Engineer: The target is a DUF7683 domain-containing protein, with this sequence: MKHVMMGVPQGEDFASFEKEIPVSVADLKPIMGWVKDDDCVYDYRLTAEQISAIEQLCSLELPKNFELFLTCNA

The starting nanobody, numbered sequentially along its chain, is: QVQLQESGGGVVGPGGSLRLACAFSGRTSSIAVKAWFRQTPGEERDFVAAITRFSGSTSYGDFVEGRFTITRDNAKNTVNLQMNFLKPEDTADYYCAAMRIYSPTTYDIYWGQGTQVTVSS

Predicted starting complex, target first:
């Protein structure tokens, strides 16, 4: 299962940023509040707190001028 | 502000089919999931179907039993619900919804006005 960060520039309709992030479901559970197995298959619009936690977890910097979404590819 | 407009409701006999459509406009850039719900008088809204924005994953309420199909057209900013083998129990107001989801328990929902589906013999 692949976890992908999708970014839509503010004021636009289409994603122009896409990055697979090297995390497990277990790593993401406390950040995303996931409890059920099926929670990870939805798309989520990330809050600033969730973005910061993912940046710290993965030691990476995510773009600031985007609406960021966490999605999952099988 | 997200604006939602349903269409395609009507009256049909048992075993019949209907195709509902929902057009989305306004501030849609933060929407992660588009969905259909239904409601009968005096009851809470029941989940019917949802489709995710990027992966295109679909989910359905148990009562659907494979009879309904949700699809999307991102270029037209629409979603559709194909309803087959309709039963009298499917009679309800059907609402499209746009959802901004942060977690399984934290989300915002924007609702349309609803479209009536009536299945009568």
């Amino acid at each position: 299962m692949k976890h992908v960060m999708m970014g839509v520039p503010q004021g636009e309709d289409f994603a122009s940023f896409e990055k697979e992030i090297p995390v497990s479901v277990a790593d993401l559970k406390p950040i995303m509040g996931w409890v059920k197995d099926d929670d990870c298959v939805y798309d989520y619009r990330l809050t600033a707190e969730q973005i910061s936690a993912i940046e710290q977890l993965c030691s990476l910097e995510l773009p600031k001028n985007f609406e960021l979404f966490l999605t999952c590819n099988a | 502000q997200v604006q939602l407009q349903e269409s395609g409701g009507g009256v049909v006999g048992p075993g019949g089919s209907l195709r509902l459509a929902c057009a989305f406009s306004g501030r849609t850039s933060s929407i992660a999931v588009k969905a259909w719900f239904r409601q009968t008088p005096g009851e809470e809204r029941d989940f019917v179907a949802a489709i995710t924005r990027f992966s295109g994953s679909t989910s359905y309420g148990d009562f659907v039993e494979g009879r309904f199909t949700i699809t999307r057209d991102n270029a037209k900013n629409t979603v559709n619900l194909q309803m087959n083998f309709l039963k009298p129990e499917d009679t309800a107001d059907y609402y499209c919804a746009a959802m901004r989801i942060y977690s399984p328990t934290t989300y915002d929902i924007y609702w349309g006005q609803g479209t009536q589906v009536t299945v009568s013999s």

Analyst: Every structure and binding outcome here is a prediction from a modeled interface, not a measurement.

Engineer: What happens with R100→F and I101→P in the binder's CDR3?

Analyst: The pair is expected to hurt badly, leaving no reliable bound arrangement. Originally, R100 rests against target R45, while I101 contacts target Y44 and forms a backbone-to-backbone hydrogen bond with R45. Proline lacks an amide hydrogen and could disrupt that pairing, but the substitutions cannot be judged separately.

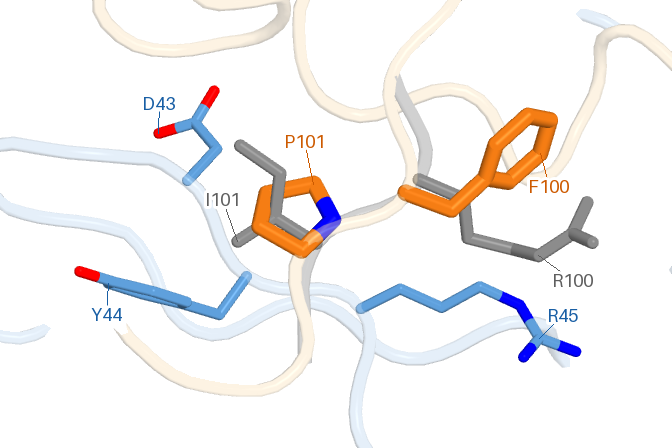
R100→F and I101→P beside target D43, Y44 and R45, with old side chains gray, new ones orange and target residues blue. Throughout, dashed lines are the polar contacts of just the one model drawn; some don't hold up in repeat predictions, and the text doesn't count them.

Engineer: What about S30→L in CDR1?

Analyst: It is predicted to impair binding severely. The serine only grazes target R45, E67 and F69, yet with leucine the complex becomes uncertain. There may be too little room for a larger side chain.

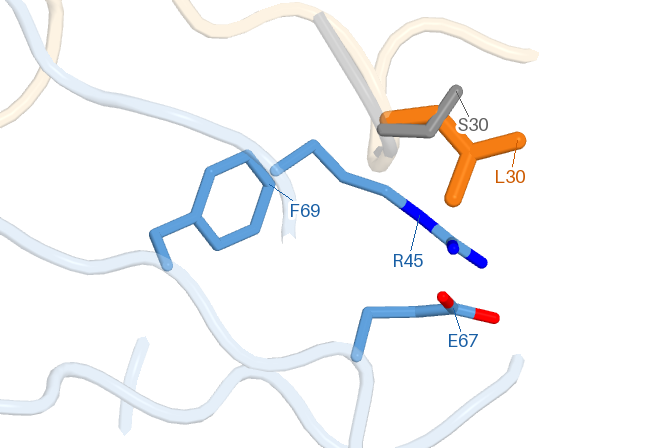
S30→L with target R45, E67 and F69.

Engineer: And F54→I in CDR2 with I101→L in CDR3?

Analyst: Together they are expected to hurt greatly, and no convincing complex emerges. F54 lies against target M6, V8, D43, F69 and T71, with its backbone hydrogen-bonded to D43. Losing a broad ring on that largely nonpolar patch is a plausible cause, although position 101 changes too.

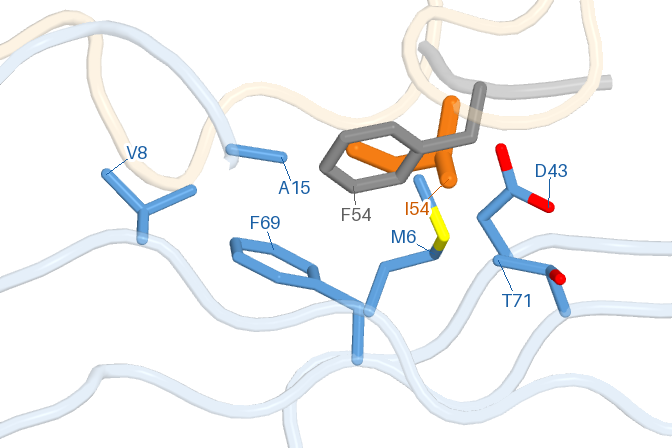
F54→I with target M6, V8, A15, D43, F69 and T71.

Engineer: How does S30→K fare alongside R53→K in CDR2?

Analyst: This variant is predicted to impair binding sharply, with no dependable placement on the target. R53 hydrogen-bonds to the backbone of target D13 and, through its own backbone, to D43. Lysine keeps the charge but changes the bonding geometry. Position 30 also grows again, so either substitution could be responsible.

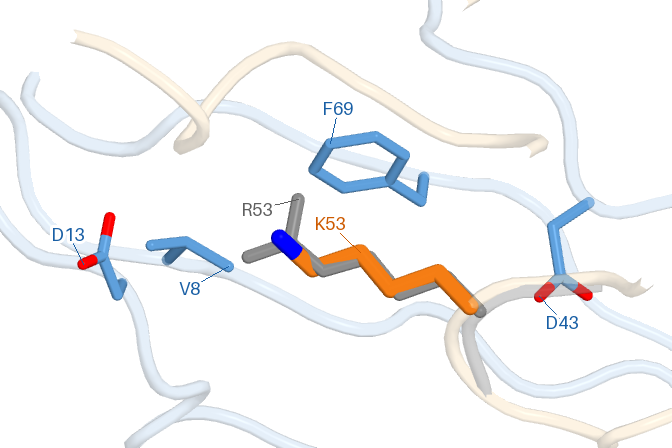
R53→K with target V8, D13, D43 and F69.

Engineer: What does T106→D in CDR3 do?

Analyst: It is expected to help, and this variant becomes the working design. Neither threonine nor aspartate makes lasting contact with the target, so the contacts do not explain the gain.

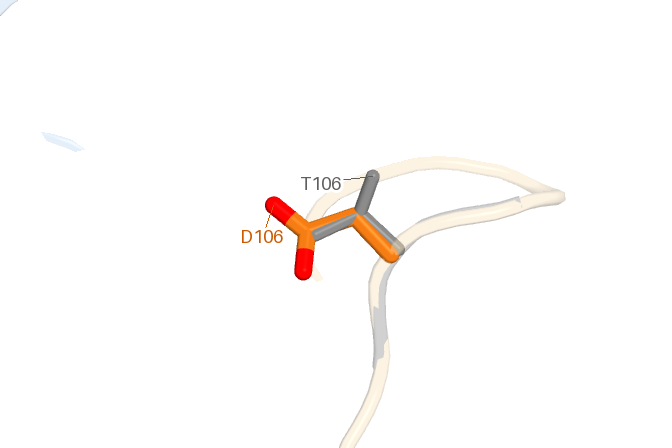
T106→D, with no target residue close enough to draw.

Engineer: Suppose we add S57→E in CDR2 and R100→D in CDR3.

Analyst: The combination is predicted to impair binding. D100 keeps the contact with target R45 and adds a salt bridge, while position 57 still just brushes target V41. Binder S30, F54 and S55 gain contacts, but S29 loses its hydrogen bond to target E67, A32 leaves target D43, and T52 leaves target Y42. Those losses may outweigh the attractive charge pair.

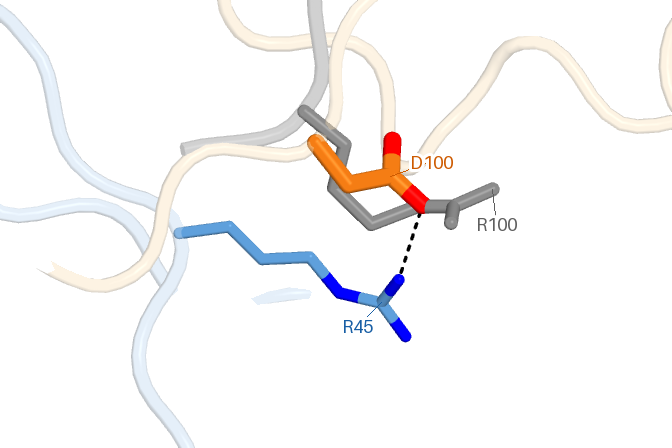
R100→D with target R45.

Engineer: What about S29→A in CDR1?

Analyst: That is expected to hurt. Without the hydroxyl, the hydrogen bond to target E67 disappears, leaving faint contacts with V8, G11, E12, E67 and F69. Binder T52 also loses contact with target D43. A small polar group seems better suited to this acidic neighborhood.

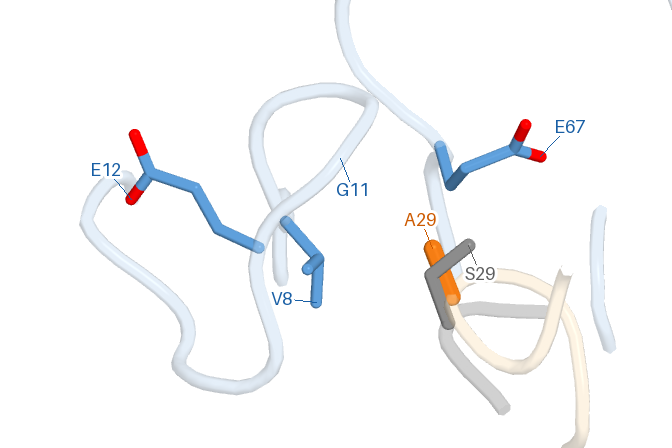
S29→A with target V8, G11, E12 and E67.

Engineer: And Y102→V in CDR3?

Analyst: Binding is predicted to be greatly impaired, with no trustworthy complex. The tyrosine lies against target R45 and T47, and its backbone hydrogen-bonds to Q50. Short, branched valine probably cannot cover the same surface.

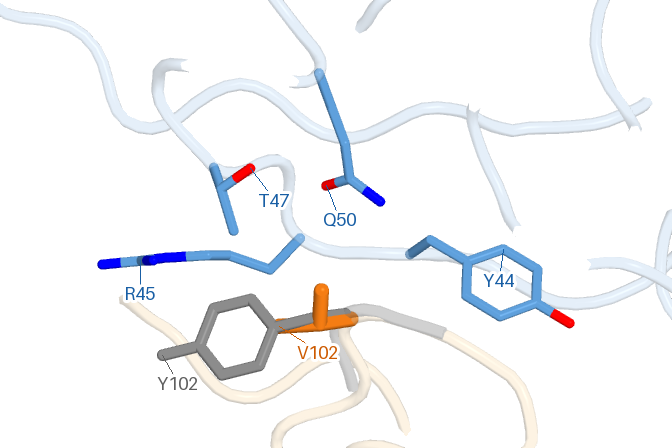
Y102→V with target Y44, R45, T47 and Q50.

Engineer: What does F54→L do by itself?

Analyst: It is expected to hurt severely, and the binder's placement becomes uncertain. Leucine is hydrophobic too, so the target patch around M6, V8, F69 and T71 appears to need phenylalanine's size or flat shape as well.

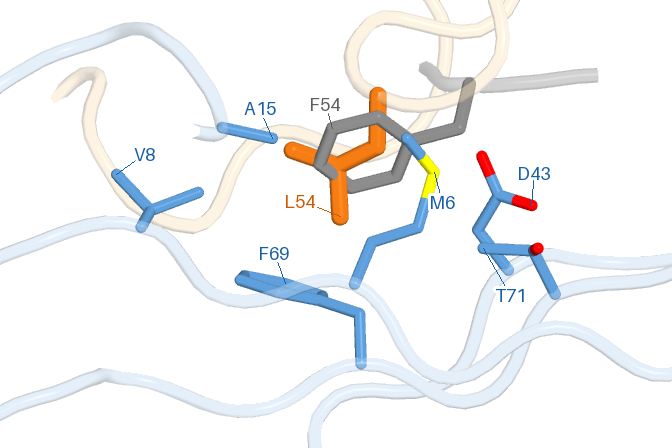
F54→L with target M6, V8, A15, D43, F69 and T71.

Engineer: How about S29→Y?

Analyst: Tyrosine is predicted to impair binding. It settles against target G11 and E67 but does not reproduce serine's hydrogen bond to E67. Its hydroxyl sits much farther from the backbone, which may make it a poor stand-in.

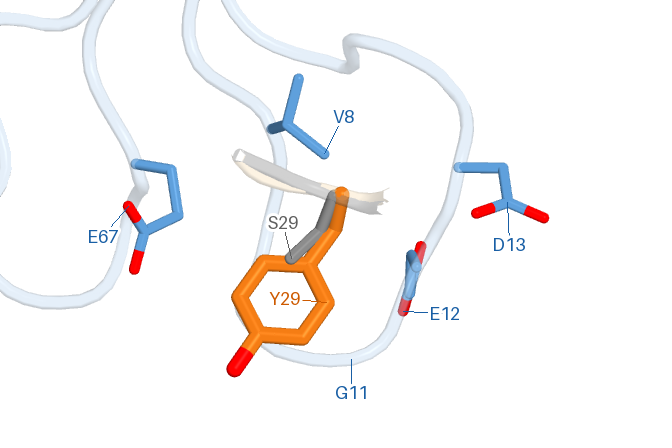
S29→Y with target V8, G11, E12, D13 and E67.

Engineer: What if S29→A comes with A32→N, also in CDR1?

Analyst: The pair is expected to hurt. N32 keeps alanine's contacts with target D43 and F69 and adds a hydrogen bond to the D43 backbone. However, A29 again loses the bond to target E67, and binder T52 loses contact with target Y42. The new bond evidently does not rescue the A29 variant.

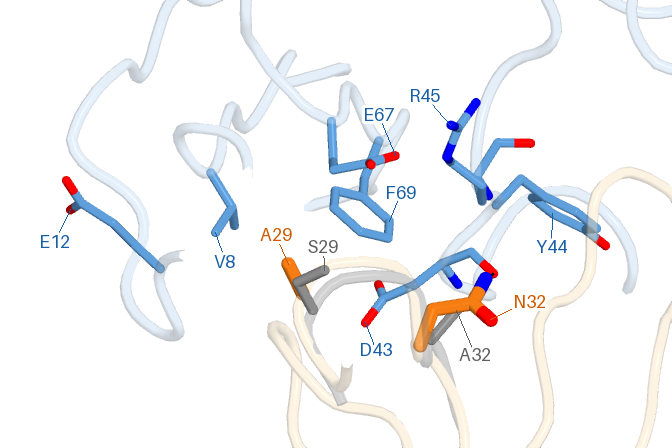
S29→A and A32→N with target V8, E12, D43, Y44, R45, E67 and F69.

Engineer: What happens with I31→M in CDR1?

Analyst: It is predicted to improve binding, so it joins T106→D in the working design. Isoleucine skims target F69, whereas methionine has no persistent target contact. Elsewhere, binder V33 now meets target Y42 and binder S59 hydrogen-bonds to it, suggesting an indirect benefit. The contacts from binder S29 to target E67 and binder A32 to target D43 disappear, so neither seems essential.

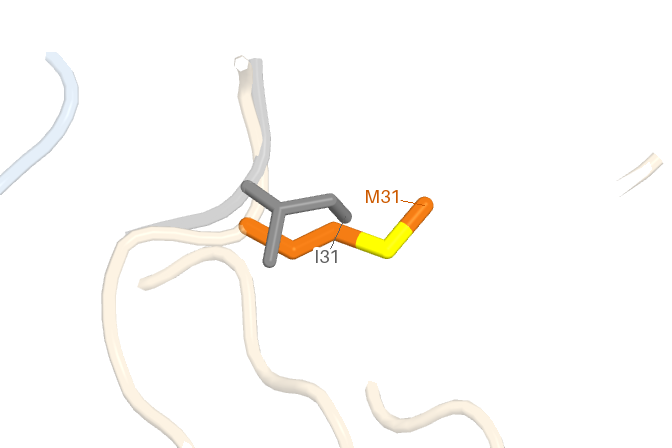
I31→M, with no target residue near enough to show.

Engineer: And R27→H in CDR1?

Analyst: Predicted binding is essentially unchanged, and R27 stays. Arginine rests on target G11, while histidine only brushes D13. This contact with the target loop probably contributes little.

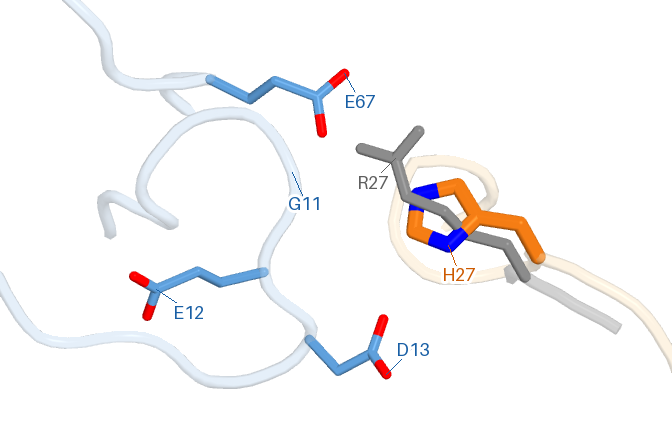
R27→H with target G11, E12, D13 and E67.

Engineer: What about I101→Y?

Analyst: It is expected to make little difference, so it is not carried forward. Like isoleucine in the working design, tyrosine contacts target Y42 and Y44 and keeps the backbone bond with R45. Binder P104 gains contact with Y44, while binder S59 loses its bond to Y42, perhaps an even trade.

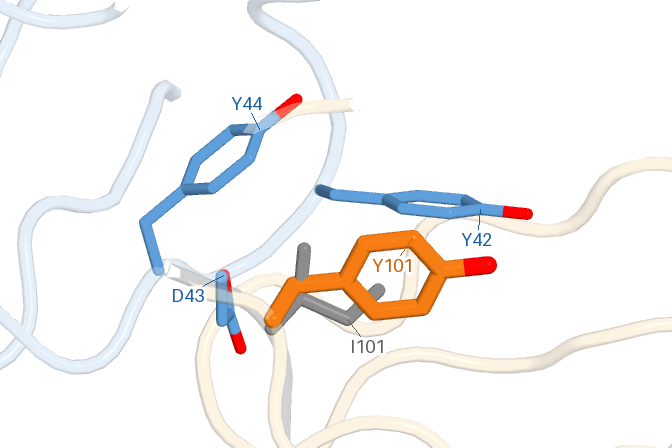
I101→Y with target Y42, D43 and Y44.

Engineer: How does Y102→W fare?

Analyst: Tryptophan is predicted to impair binding substantially. It still lies against target R45 and T47, but the backbone hydrogen bond to Q50 is lost, and added contacts at binder A32 and F54 do not compensate. The larger ring may displace the backbone. Taken with valine, this suggests a close fit for tyrosine.

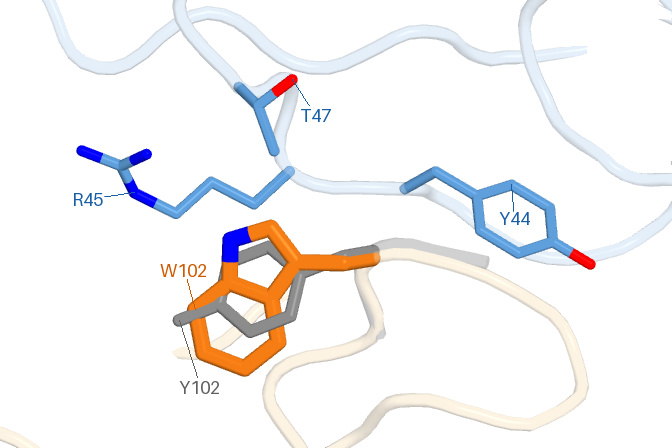
Y102→W with target Y44, R45 and T47.

Engineer: And T52→F in CDR2?

Analyst: It is expected to hurt a great deal. Threonine touches target Y42 and D43, whereas phenylalanine keeps only Y42. Binder V33 and S59 both lose their contacts with Y42, suggesting that the ring crowds its neighbors away.

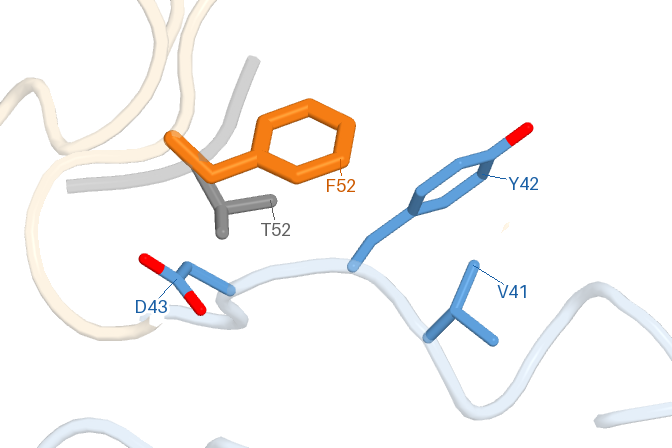
T52→F with target V41, Y42 and D43.

Engineer: What do R53→M and I101→L do together?

Analyst: They are predicted to improve binding, and both enter the working design. M53 gives up arginine's bond to the target D13 backbone but keeps its own backbone bond to D43. L101 preserves the contacts with target Y42, Y44 and R45. Binder S55 gains backbone and side-chain hydrogen bonds to D43, and binder P104 reaches Y44.

Neither substitution can take sole credit. Still, leucine is tolerated here, which points to F54→I as the likelier problem in that earlier pair.

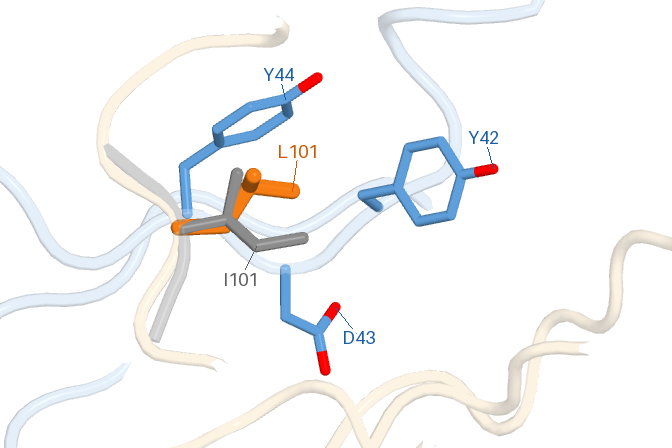
I101→L with target Y42, D43 and Y44.

Engineer: What about L101→D?

Analyst: Aspartate is expected to hurt severely, leaving no credible bound arrangement. Leucine sits against target Y42 and Y44 while its backbone pairs with R45. Burying a charge against those rings, near target D43, is probably costly, whereas isoleucine, leucine and tyrosine all offer nonpolar surface.

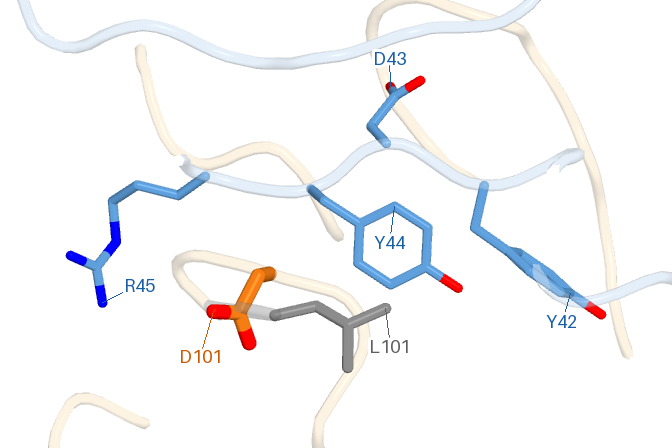
L101→D with target Y42, D43, Y44 and R45.

Engineer: And F54→K?

Analyst: A large impairment of binding is predicted, again without a well-defined complex. Lysine puts a flexible, charged chain where the ring covers target M6, V8, F69 and T71. As with isoleucine and leucine, the missing aromatic surface is a likely cause.

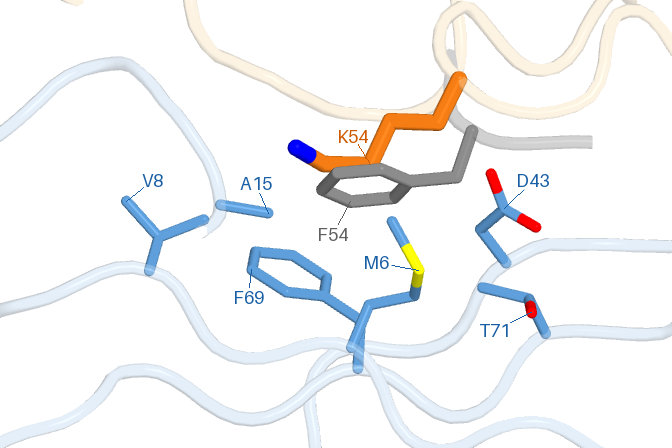
F54→K with target M6, V8, A15, D43, F69 and T71.

Engineer: Which design comes out best overall?

Analyst: The one carrying I31→M, R53→M, I101→L and T106→D. It is predicted to bind far better than the starting nanobody, with a confidently modeled interface. Its sequence is: QVQLQESGGGVVGPGGSLRLACAFSGRTSSMAVKAWFRQTPGEERDFVAAITMFSGSTSYGDFVEGRFTITRDNAKNTVNLQMNFLKPEDTADYYCAAMRLYSPTDYDIYWGQGTQVTVSS

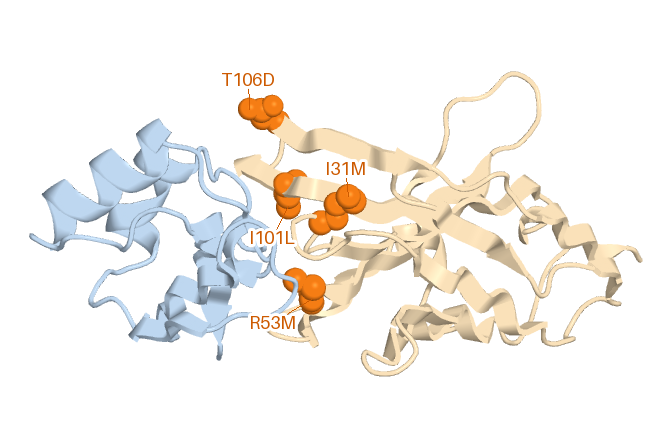
The final complex, with the target pale blue, the binder pale orange and side chains that differ from the start shown as orange spheres.

Engineer: So what does this target want from a binder?

Analyst: The predictions favor an interface built around the target's Y42 to R45 loop and the neighboring strands. In CDR2, they favor phenylalanine at 54 to cover target M6, V8, F69 and T71, a compact threonine at 52, and hydrogen bonds from positions 53 to 55 to target D43.

In CDR3, they favor a hydrophobic or aromatic residue at 101, against target Y42 and Y44, with its backbone paired to R45. Tyrosine is preferred at 102, beside target R45, T47 and Q50, while P104 covers target G33, W34, D39 and Y44. Serine is preferred at CDR1 positions 29 and 30, with S29 bonding to the target E12 backbone in the final model. M31 and D106 are favored despite lacking steady target contact.

The predictions argue against bulk at 30 or 52, replacing the rings at 54 or 102, and aspartate or probably proline at 101. They also suggest judging any new salt bridge or hydrogen bond alongside the contacts lost elsewhere.